Reshaping a nanobody against a DUF1876 domain protein

The surface this nanobody covers consists of one face of a helix and the strand and loop beside it, where hydrophobic side chains lie among acidic ones. The target is a DUF1876 domain-containing protein from Actinomycetes. All structures and binding outcomes here are computed, and none is measured experimentally.

Target sequence: MIHTKRWTVDVLLTEDDGHTRAEAALRPGPRSDSERELRGVGHARRHPADAEIPKIGDEVAASRALSELAHLLLDVAAGHIEAVTHQTAHLRMPQHHQGVRP

Starting nanobody: QVQLVESGGGLVQPGGSLRLSCAASGSGFIPLRMGWYRQAPGKQRELVAHISVLGPIIYADSVKGRFTISRDNAKNTVYLQMNSLKPEDTAVYYCNERSRRRGDGGGSSRKLYNSWGQGTQVTVSS

Folding the sequences together gives this model.
């Protein structure tokens, strides 16, 4: 049986005086569950040499936002794995030789 | 730096209920996980519950079915509803947040921060 999940990423770009900011918001559940999201942010400043290429800021900022989001998602996954492993192995973990494994 | 403020502890009879709150404040940090730990006198601090920013929840076996963790993103607040309390639940309860600093020199993934509250006492006694 194939099980599917749908995640969405919304990218919002805001430009102000040569600066582009992108927010990439990942939502792993239905939109009604707004309590579950992770955001990456990226910035781009238009370089004087790039003044004639107006869309580059959008692409760079969005790429940076998505890259941060991807890394944050890995951080969440690593934390989840650590929590599961520690709960299995470290519910009785001694510190400074204080505990005896039951 | 993230500041965490716990509230809601107190004295309660066995079988009673308490609700703990932990409000997080501080700009420039991206929360990844919030949770509760507890420490009884003479014992090591132990996990009670975690809630991931993306939703997954982990409970210690000793509290499953009795405690419920939840989060309100708009308020940057995590809650622990504690029902059917037992004397063994007596401890100082600490809020914890794991986070990253936003915009930390392209190295937002370079340092992982753990922040702790000052703790709130929960006493379950006749």

Residues are numbered sequentially along each chain, without an antibody numbering scheme. Every replacement is in the nanobody, and each variant is built on and compared with the template, the best design so far.

1. Is binding better with histidine in place of Leu32, leucine in place of Pro56, phenylalanine in place of Arg100 and lysine in place of Arg102? The originals touch the target's Val76, His80, Leu72 and Val41 respectively, and Arg100 also pairs with its Asp75. Prediction: No, it is far worse. No reliable complex emerges, so contacts cannot identify the cause. The starting design remains the template.

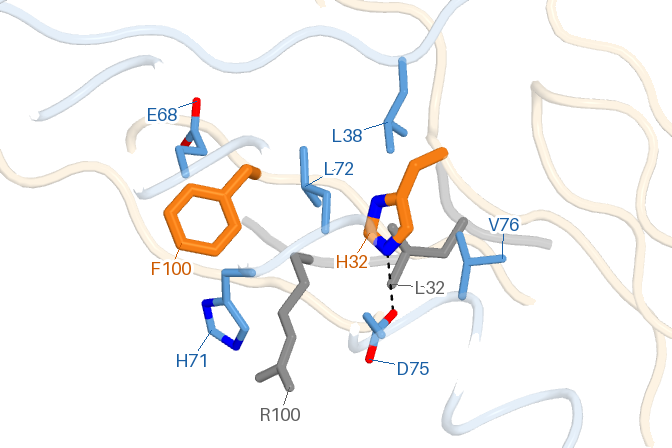
Histidine in place of Leu32 and phenylalanine in place of Arg100 near the target's Leu72, Asp75 and Val76, with old side chains gray, new ones orange and target residues blue. Only one of the repeated predictions is pictured each time, with dashes for its possible hydrogen bonds; the text goes by what most predictions agree on, which may be fewer bonds.

2. Does affinity rise or fall with isoleucine in place of Leu32, phenylalanine in place of Arg33, tyrosine in place of Gly107 and proline in place of Ser108? Only Leu32 has a steady target partner, Val76. Prediction: It rises, and this becomes the template. The nanobody shifts along the target helix: Ile32 meets Asp75 and Val76, Phe33 covers Gly79, Tyr107 rests against His71, and Pro108 touches Glu68, His71 and Leu72. The wider coverage probably helps, though no single replacement can be credited.

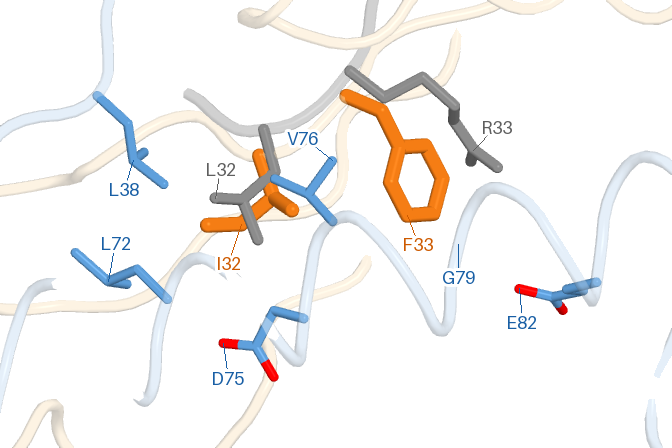
Isoleucine in place of Leu32 and phenylalanine in place of Arg33, with the target's Asp75, Val76 and Gly79.

3. Do phenylalanine in place of Ile32, aspartate in place of Ser52 and serine in place of Tyr107 hurt binding? On the target, Ile32 contacts Asp75 and Val76, Ser52 grazes Val76, and Tyr107 contacts His71. Prediction: Yes, badly. Phe32 keeps the same partners and Asp52 hydrogen-bonds to the target's His80, but Ser107 lets go of His71. Losing that ring contact may outweigh the new bond.

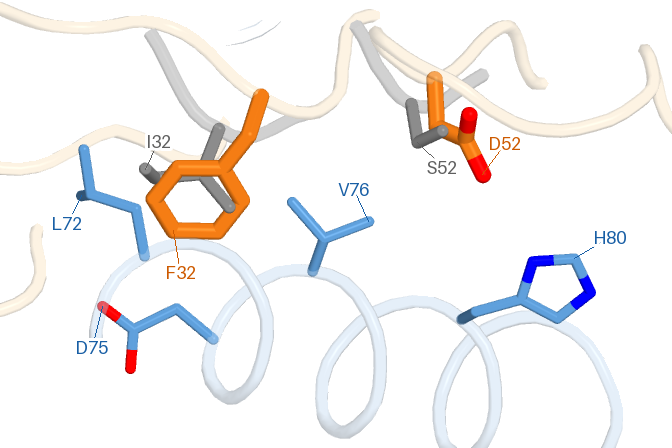
Phenylalanine in place of Ile32 and aspartate in place of Ser52, with the target's Asp75, Val76 and His80.

4. Is binding better with lysine in place of Arg102 and threonine in place of Gly105? Arg102 now engages the target's Arg39 backbone, Val41 and Glu68, while Gly105 brushes its Arg64. Prediction: No, it is worse. The nanobody shifts, and neither new residue holds a contact. Lysine keeps the charge but probably cannot reproduce arginine's spread of hydrogen bonds.

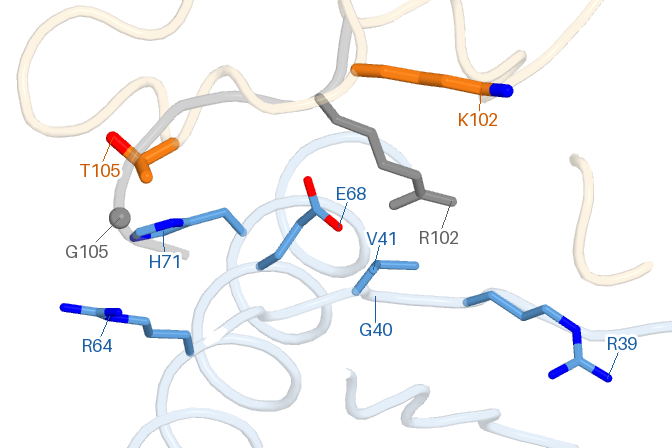
Lysine in place of Arg102 and threonine in place of Gly105, with the target's Arg39, Val41, Arg64 and Glu68.

5. Is affinity gained or lost with histidine in place of Ile30, leucine in place of Phe33, lysine in place of Arg100 and asparagine in place of Gly105? Their respective target partners are Leu72, Gly79, both Leu72 and Asp75, and, faintly, Arg64. Prediction: Much is lost. In a shifted complex, Leu33 adds the target's Val76 and Asn105 finds His43, but His30 leaves Leu72 and Lys100 makes no salt bridge to Asp75. A looser hold on the helix is a likely cause.

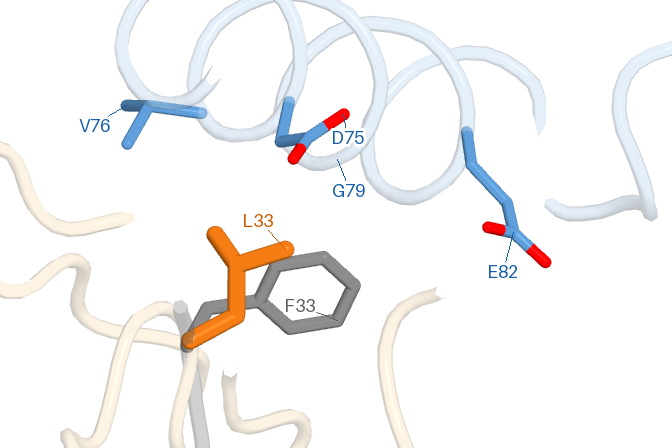
Leucine in place of Phe33, with the target's Val76 and Gly79.

6. Does binding suffer with tyrosine in place of Ile30, isoleucine in place of Val53, leucine in place of Gly105 and glycine in place of Tyr107? On the target, Ile30 touches Leu72 and Tyr107 touches His71; Val53 skims Arg36 through Leu38 and Val76, and Gly105 skims Arg64. Prediction: Yes, severely. Tyr30, Ile53 and Leu105 all gain contacts, with the target's Arg39, Leu38 and His43 among others. These apparently cannot offset costs such as uncovering its His71.

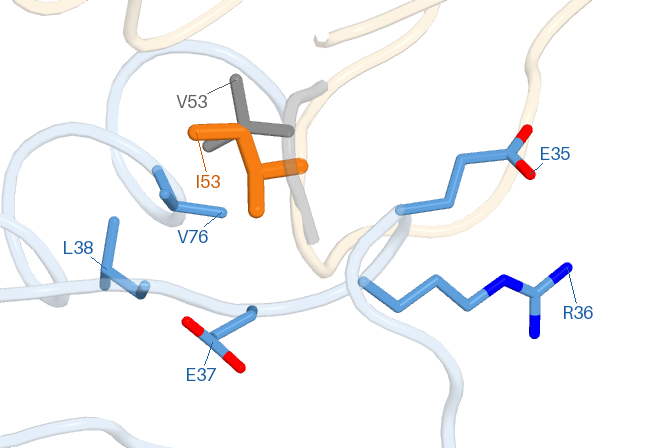
Isoleucine in place of Val53, with the target's Arg36, Glu37 and Leu38.

7. Does binding improve with alanine in place of Ser52, phenylalanine in place of Val53, isoleucine in place of Leu54 and isoleucine in place of Arg100? The first two touch the target lightly, Leu54 sits against its Pro28, Glu37 and Leu38, and Arg100 holds Leu72 and Asp75. Prediction: No, it is far worse. The nanobody moves, with Phe53 against the target's Glu37 and Leu38 and Ile54 against Trp7 and Pro28. Ile100 cannot pair with Asp75, which may be part of the cost.

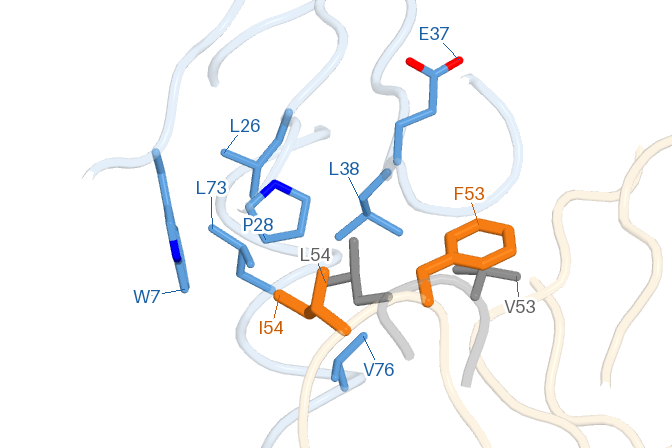
Isoleucine in place of Leu54 and phenylalanine in place of Val53, with the target's Trp7, Pro28, Glu37 and Leu38.

8. Does affinity go up or down with leucine in place of Gly55 and asparagine in place of Tyr107? Gly55 grazes the target's Arg36, and Tyr107 lies against its His71. Prediction: Sharply down. The nanobody cannot be placed with confidence. Losing either the tyrosine ring or glycine's flexibility could be responsible.

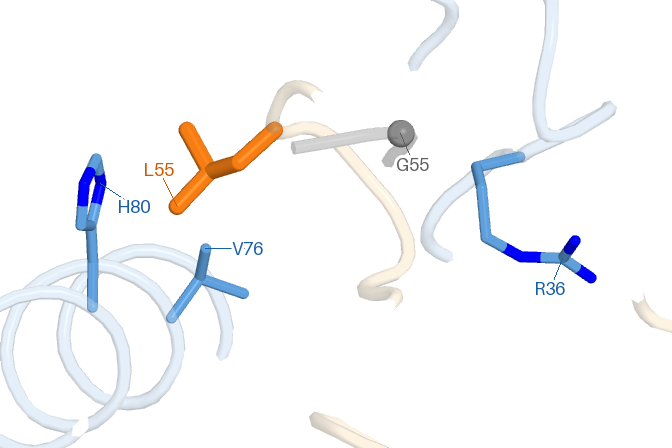
Leucine in place of Gly55, with the target's Arg36, Val76 and His80.

9. Do aspartate in place of Ser52 and glycine in place of Asp104 hurt binding? Ser52 brushes the target's Val76, and Asp104 has no lasting partner. Prediction: No, they help, and this becomes the template. Asp52 settles against Val76, while Gly104 approaches the target's His43 and Glu68. Removing a negative charge near Glu68 plausibly helps. Since Asp52 also appears in variant 3, its own contribution is uncertain.

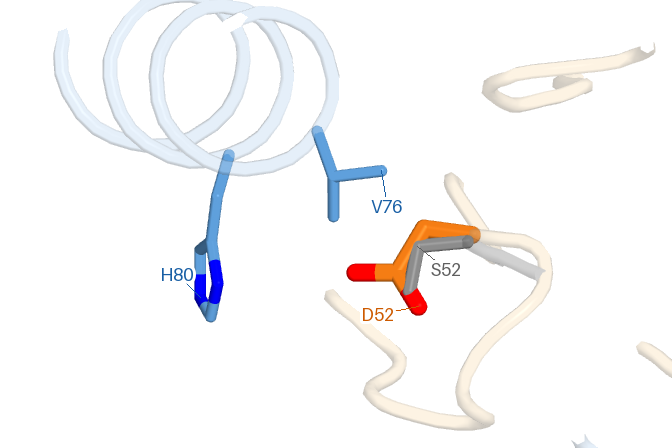
Aspartate in place of Ser52, with the target's Val76 and His80.

10. Is binding better with valine in place of Pro31, arginine in place of Met34 and alanine in place of Val53? Only Val53 reaches the target, lightly, around Glu37 and Val76. Prediction: Better, yes, and this becomes the template. Val31 and Arg34 make no steady contact, but Ala53 and Gly104 form backbone-to-backbone hydrogen bonds with the target's Glu37 and His43 respectively. Leu54 also reaches its Trp7. The smaller alanine may let the chains draw closer, although indirect effects of the other replacements remain possible.

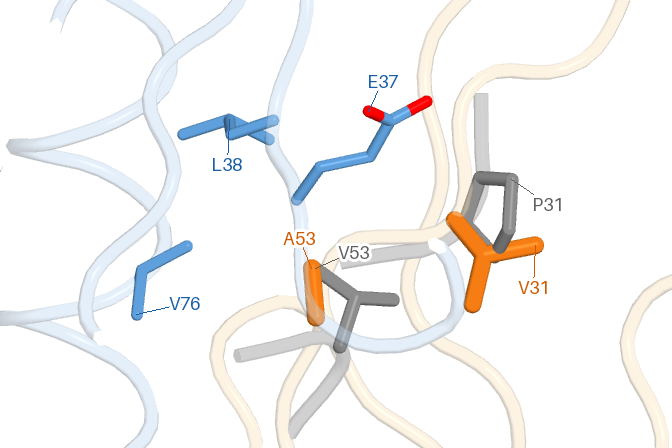
Alanine in place of Val53 and valine in place of Pro31, with the target's Glu37, Leu38 and Val76.

11. Is affinity gained or lost with phenylalanine in place of Leu54 and methionine in place of Gly105? Leu54 nestles among the target's Trp7, Leu26, Pro28 and Glu37, and Gly105 skims Arg64. Prediction: It is lost. Phe54 adds the target's Leu38 and Leu73 and a backbone hydrogen bond to Arg36, while Met105 leans on Arg64. These added contacts leave the loss unexplained.

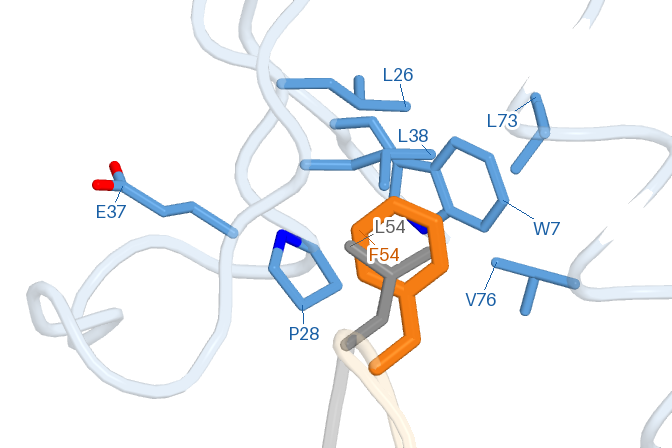
Phenylalanine in place of Leu54, with the target's Trp7, Leu26, Pro28, Leu38 and Leu73.

12. Does binding suffer with tyrosine in place of Ile32, tyrosine in place of Leu54 and asparagine in place of Ile58? On the target, Ile32 touches Asp75 and Val76, Leu54 occupies the Trp7 patch, and Ile58 touches His80 and Ala83. Prediction: Yes, greatly. No dependable arrangement is found. Bulkier or more polar side chains may fit these largely nonpolar contacts poorly.

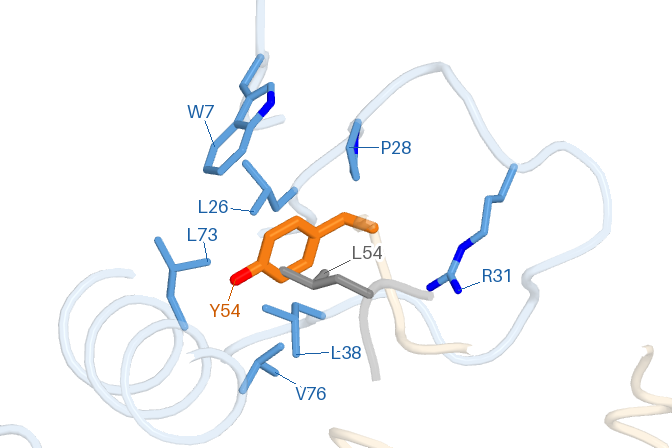
Tyrosine in place of Leu54, with the target's Trp7, Leu26 and Pro28.

13. Does binding improve with valine in place of Phe33 and leucine in place of Ala53? Phe33 covers the target's Gly79, and Ala53 bonds to its Glu37 backbone. Prediction: No, it is far worse. Leu53 keeps that bond and adds the target's Leu38, but Val33 hardly reaches Gly79. A helix glycine leaves a shallow hollow that valine is probably too short to fill.

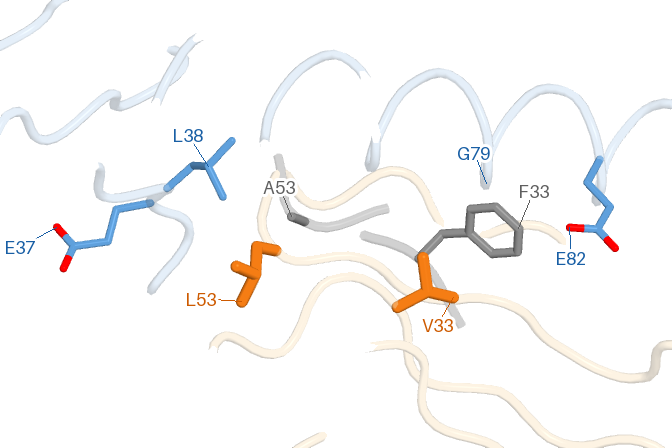
Leucine in place of Ala53 and valine in place of Phe33, with the target's Glu37, Leu38 and Gly79.

14. Does affinity rise or fall with glutamate in place of Arg102 and leucine in place of Gly104? Arg102 engages the target's Arg39, Val41 and Glu68, and Gly104 bonds to its His43 and Glu68. Prediction: It falls. Glu102 keeps Val41 and pairs with the target's Arg21, but Leu104 loses contact, and Gly106 gives up its bonds to the target's Ser67 and Glu68. The new salt bridge seems a poor exchange for this CDR3 network.

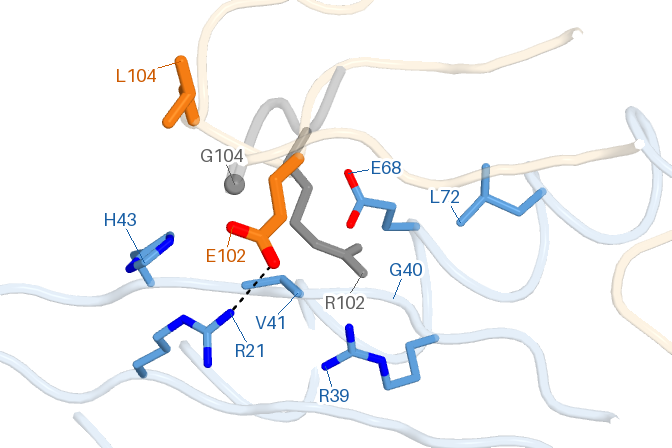
Glutamate in place of Arg102 and leucine in place of Gly104, with the target's Arg21, Val41, His43 and Glu68.

15. Do methionine in place of Ile30, tyrosine in place of Phe33 and asparagine in place of Tyr107 hurt binding? The originals touch the target's Leu72, Gly79 and His71 respectively. Prediction: Yes, badly. Met30 and Tyr33 keep their partners, and Tyr33 adds a hydrogen bond to the target's Glu82. However, Asn107 detaches, the nanobody shifts, and Arg102 loses its polar contacts. The tyrosine at 107 may help hold CDR3 in position.

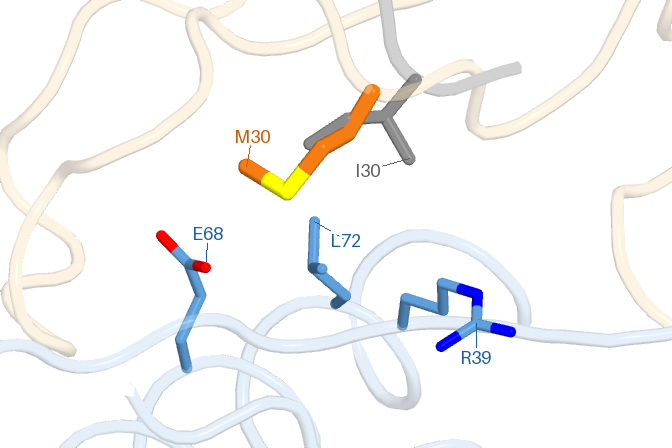
Methionine in place of Ile30, with the target's Arg39, Glu68 and Leu72.

16. Is binding better with methionine in place of Ile32, threonine in place of Arg98, leucine in place of Arg100 and valine in place of Gly104? On the target, Ile32 touches Asp75 and Val76, the arginines pair with Glu82 and Asp75, and Gly104 bonds to His43 and Glu68. Prediction: No, it is far worse. No credible complex forms, perhaps because the charges that complement the acidic helix are gone.

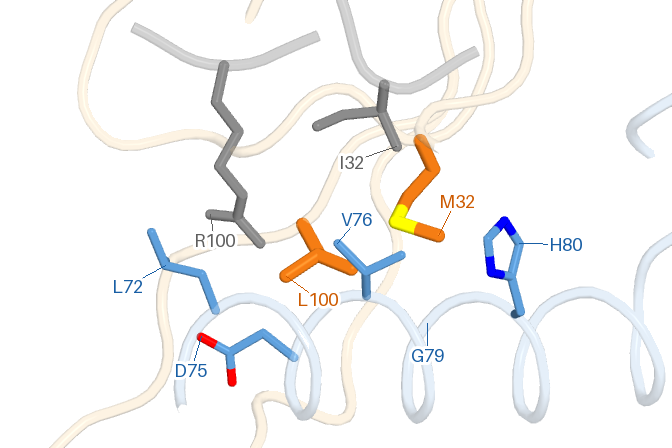
Methionine in place of Ile32 and leucine in place of Arg100, with the target's Leu72, Asp75 and Val76.

The best design is variant 10, which also carries the replacements of variants 2 and 9. It is predicted to bind far better than the starting nanobody, with a confidently modelled interface.

Final nanobody: QVQLVESGGGLVQPGGSLRLSCAASGSGFIVIFRGWYRQAPGKQRELVAHIDALGPIIYADSVKGRFTISRDNAKNTVYLQMNSLKPEDTAVYYCNERSRRRGGGGYPSRKLYNSWGQGTQVTVSS

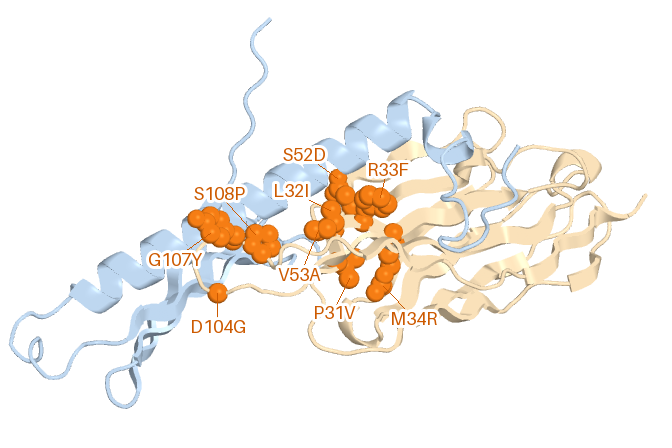
The whole final complex, with the target pale blue, the nanobody pale orange and side chains that differ from the start as orange spheres.

What does this target want from a binder? Replacements always come in groups here, so each preference is an inference. Along the target helix, the predictions favor compact hydrophobic residues (Ile30 on Leu72, Ile32 on Val76, Ile58 on His80 and Ala83) and rings (Phe33 over Gly79, Tyr107 and Pro108 against His71). They favor arginines at nanobody positions 98, 100 and 102, facing the target's Glu82, Asp75 and Glu68. Beside the helix, they favor leucine at 54 for the target's Trp7 patch, and small residues, Ala53 and the CDR3 glycines at 103 to 106, that let the backbone approach its Glu37, His43 and Glu68.

The predictions disfavor removing Tyr107, replacing Arg100 or Arg102 even with lysine, putting aromatic rings at 32 or 54, and adding bulk at 53, 104 or 105. Extra contacts are no guarantee of better predicted binding, especially when they come at the expense of these anchors.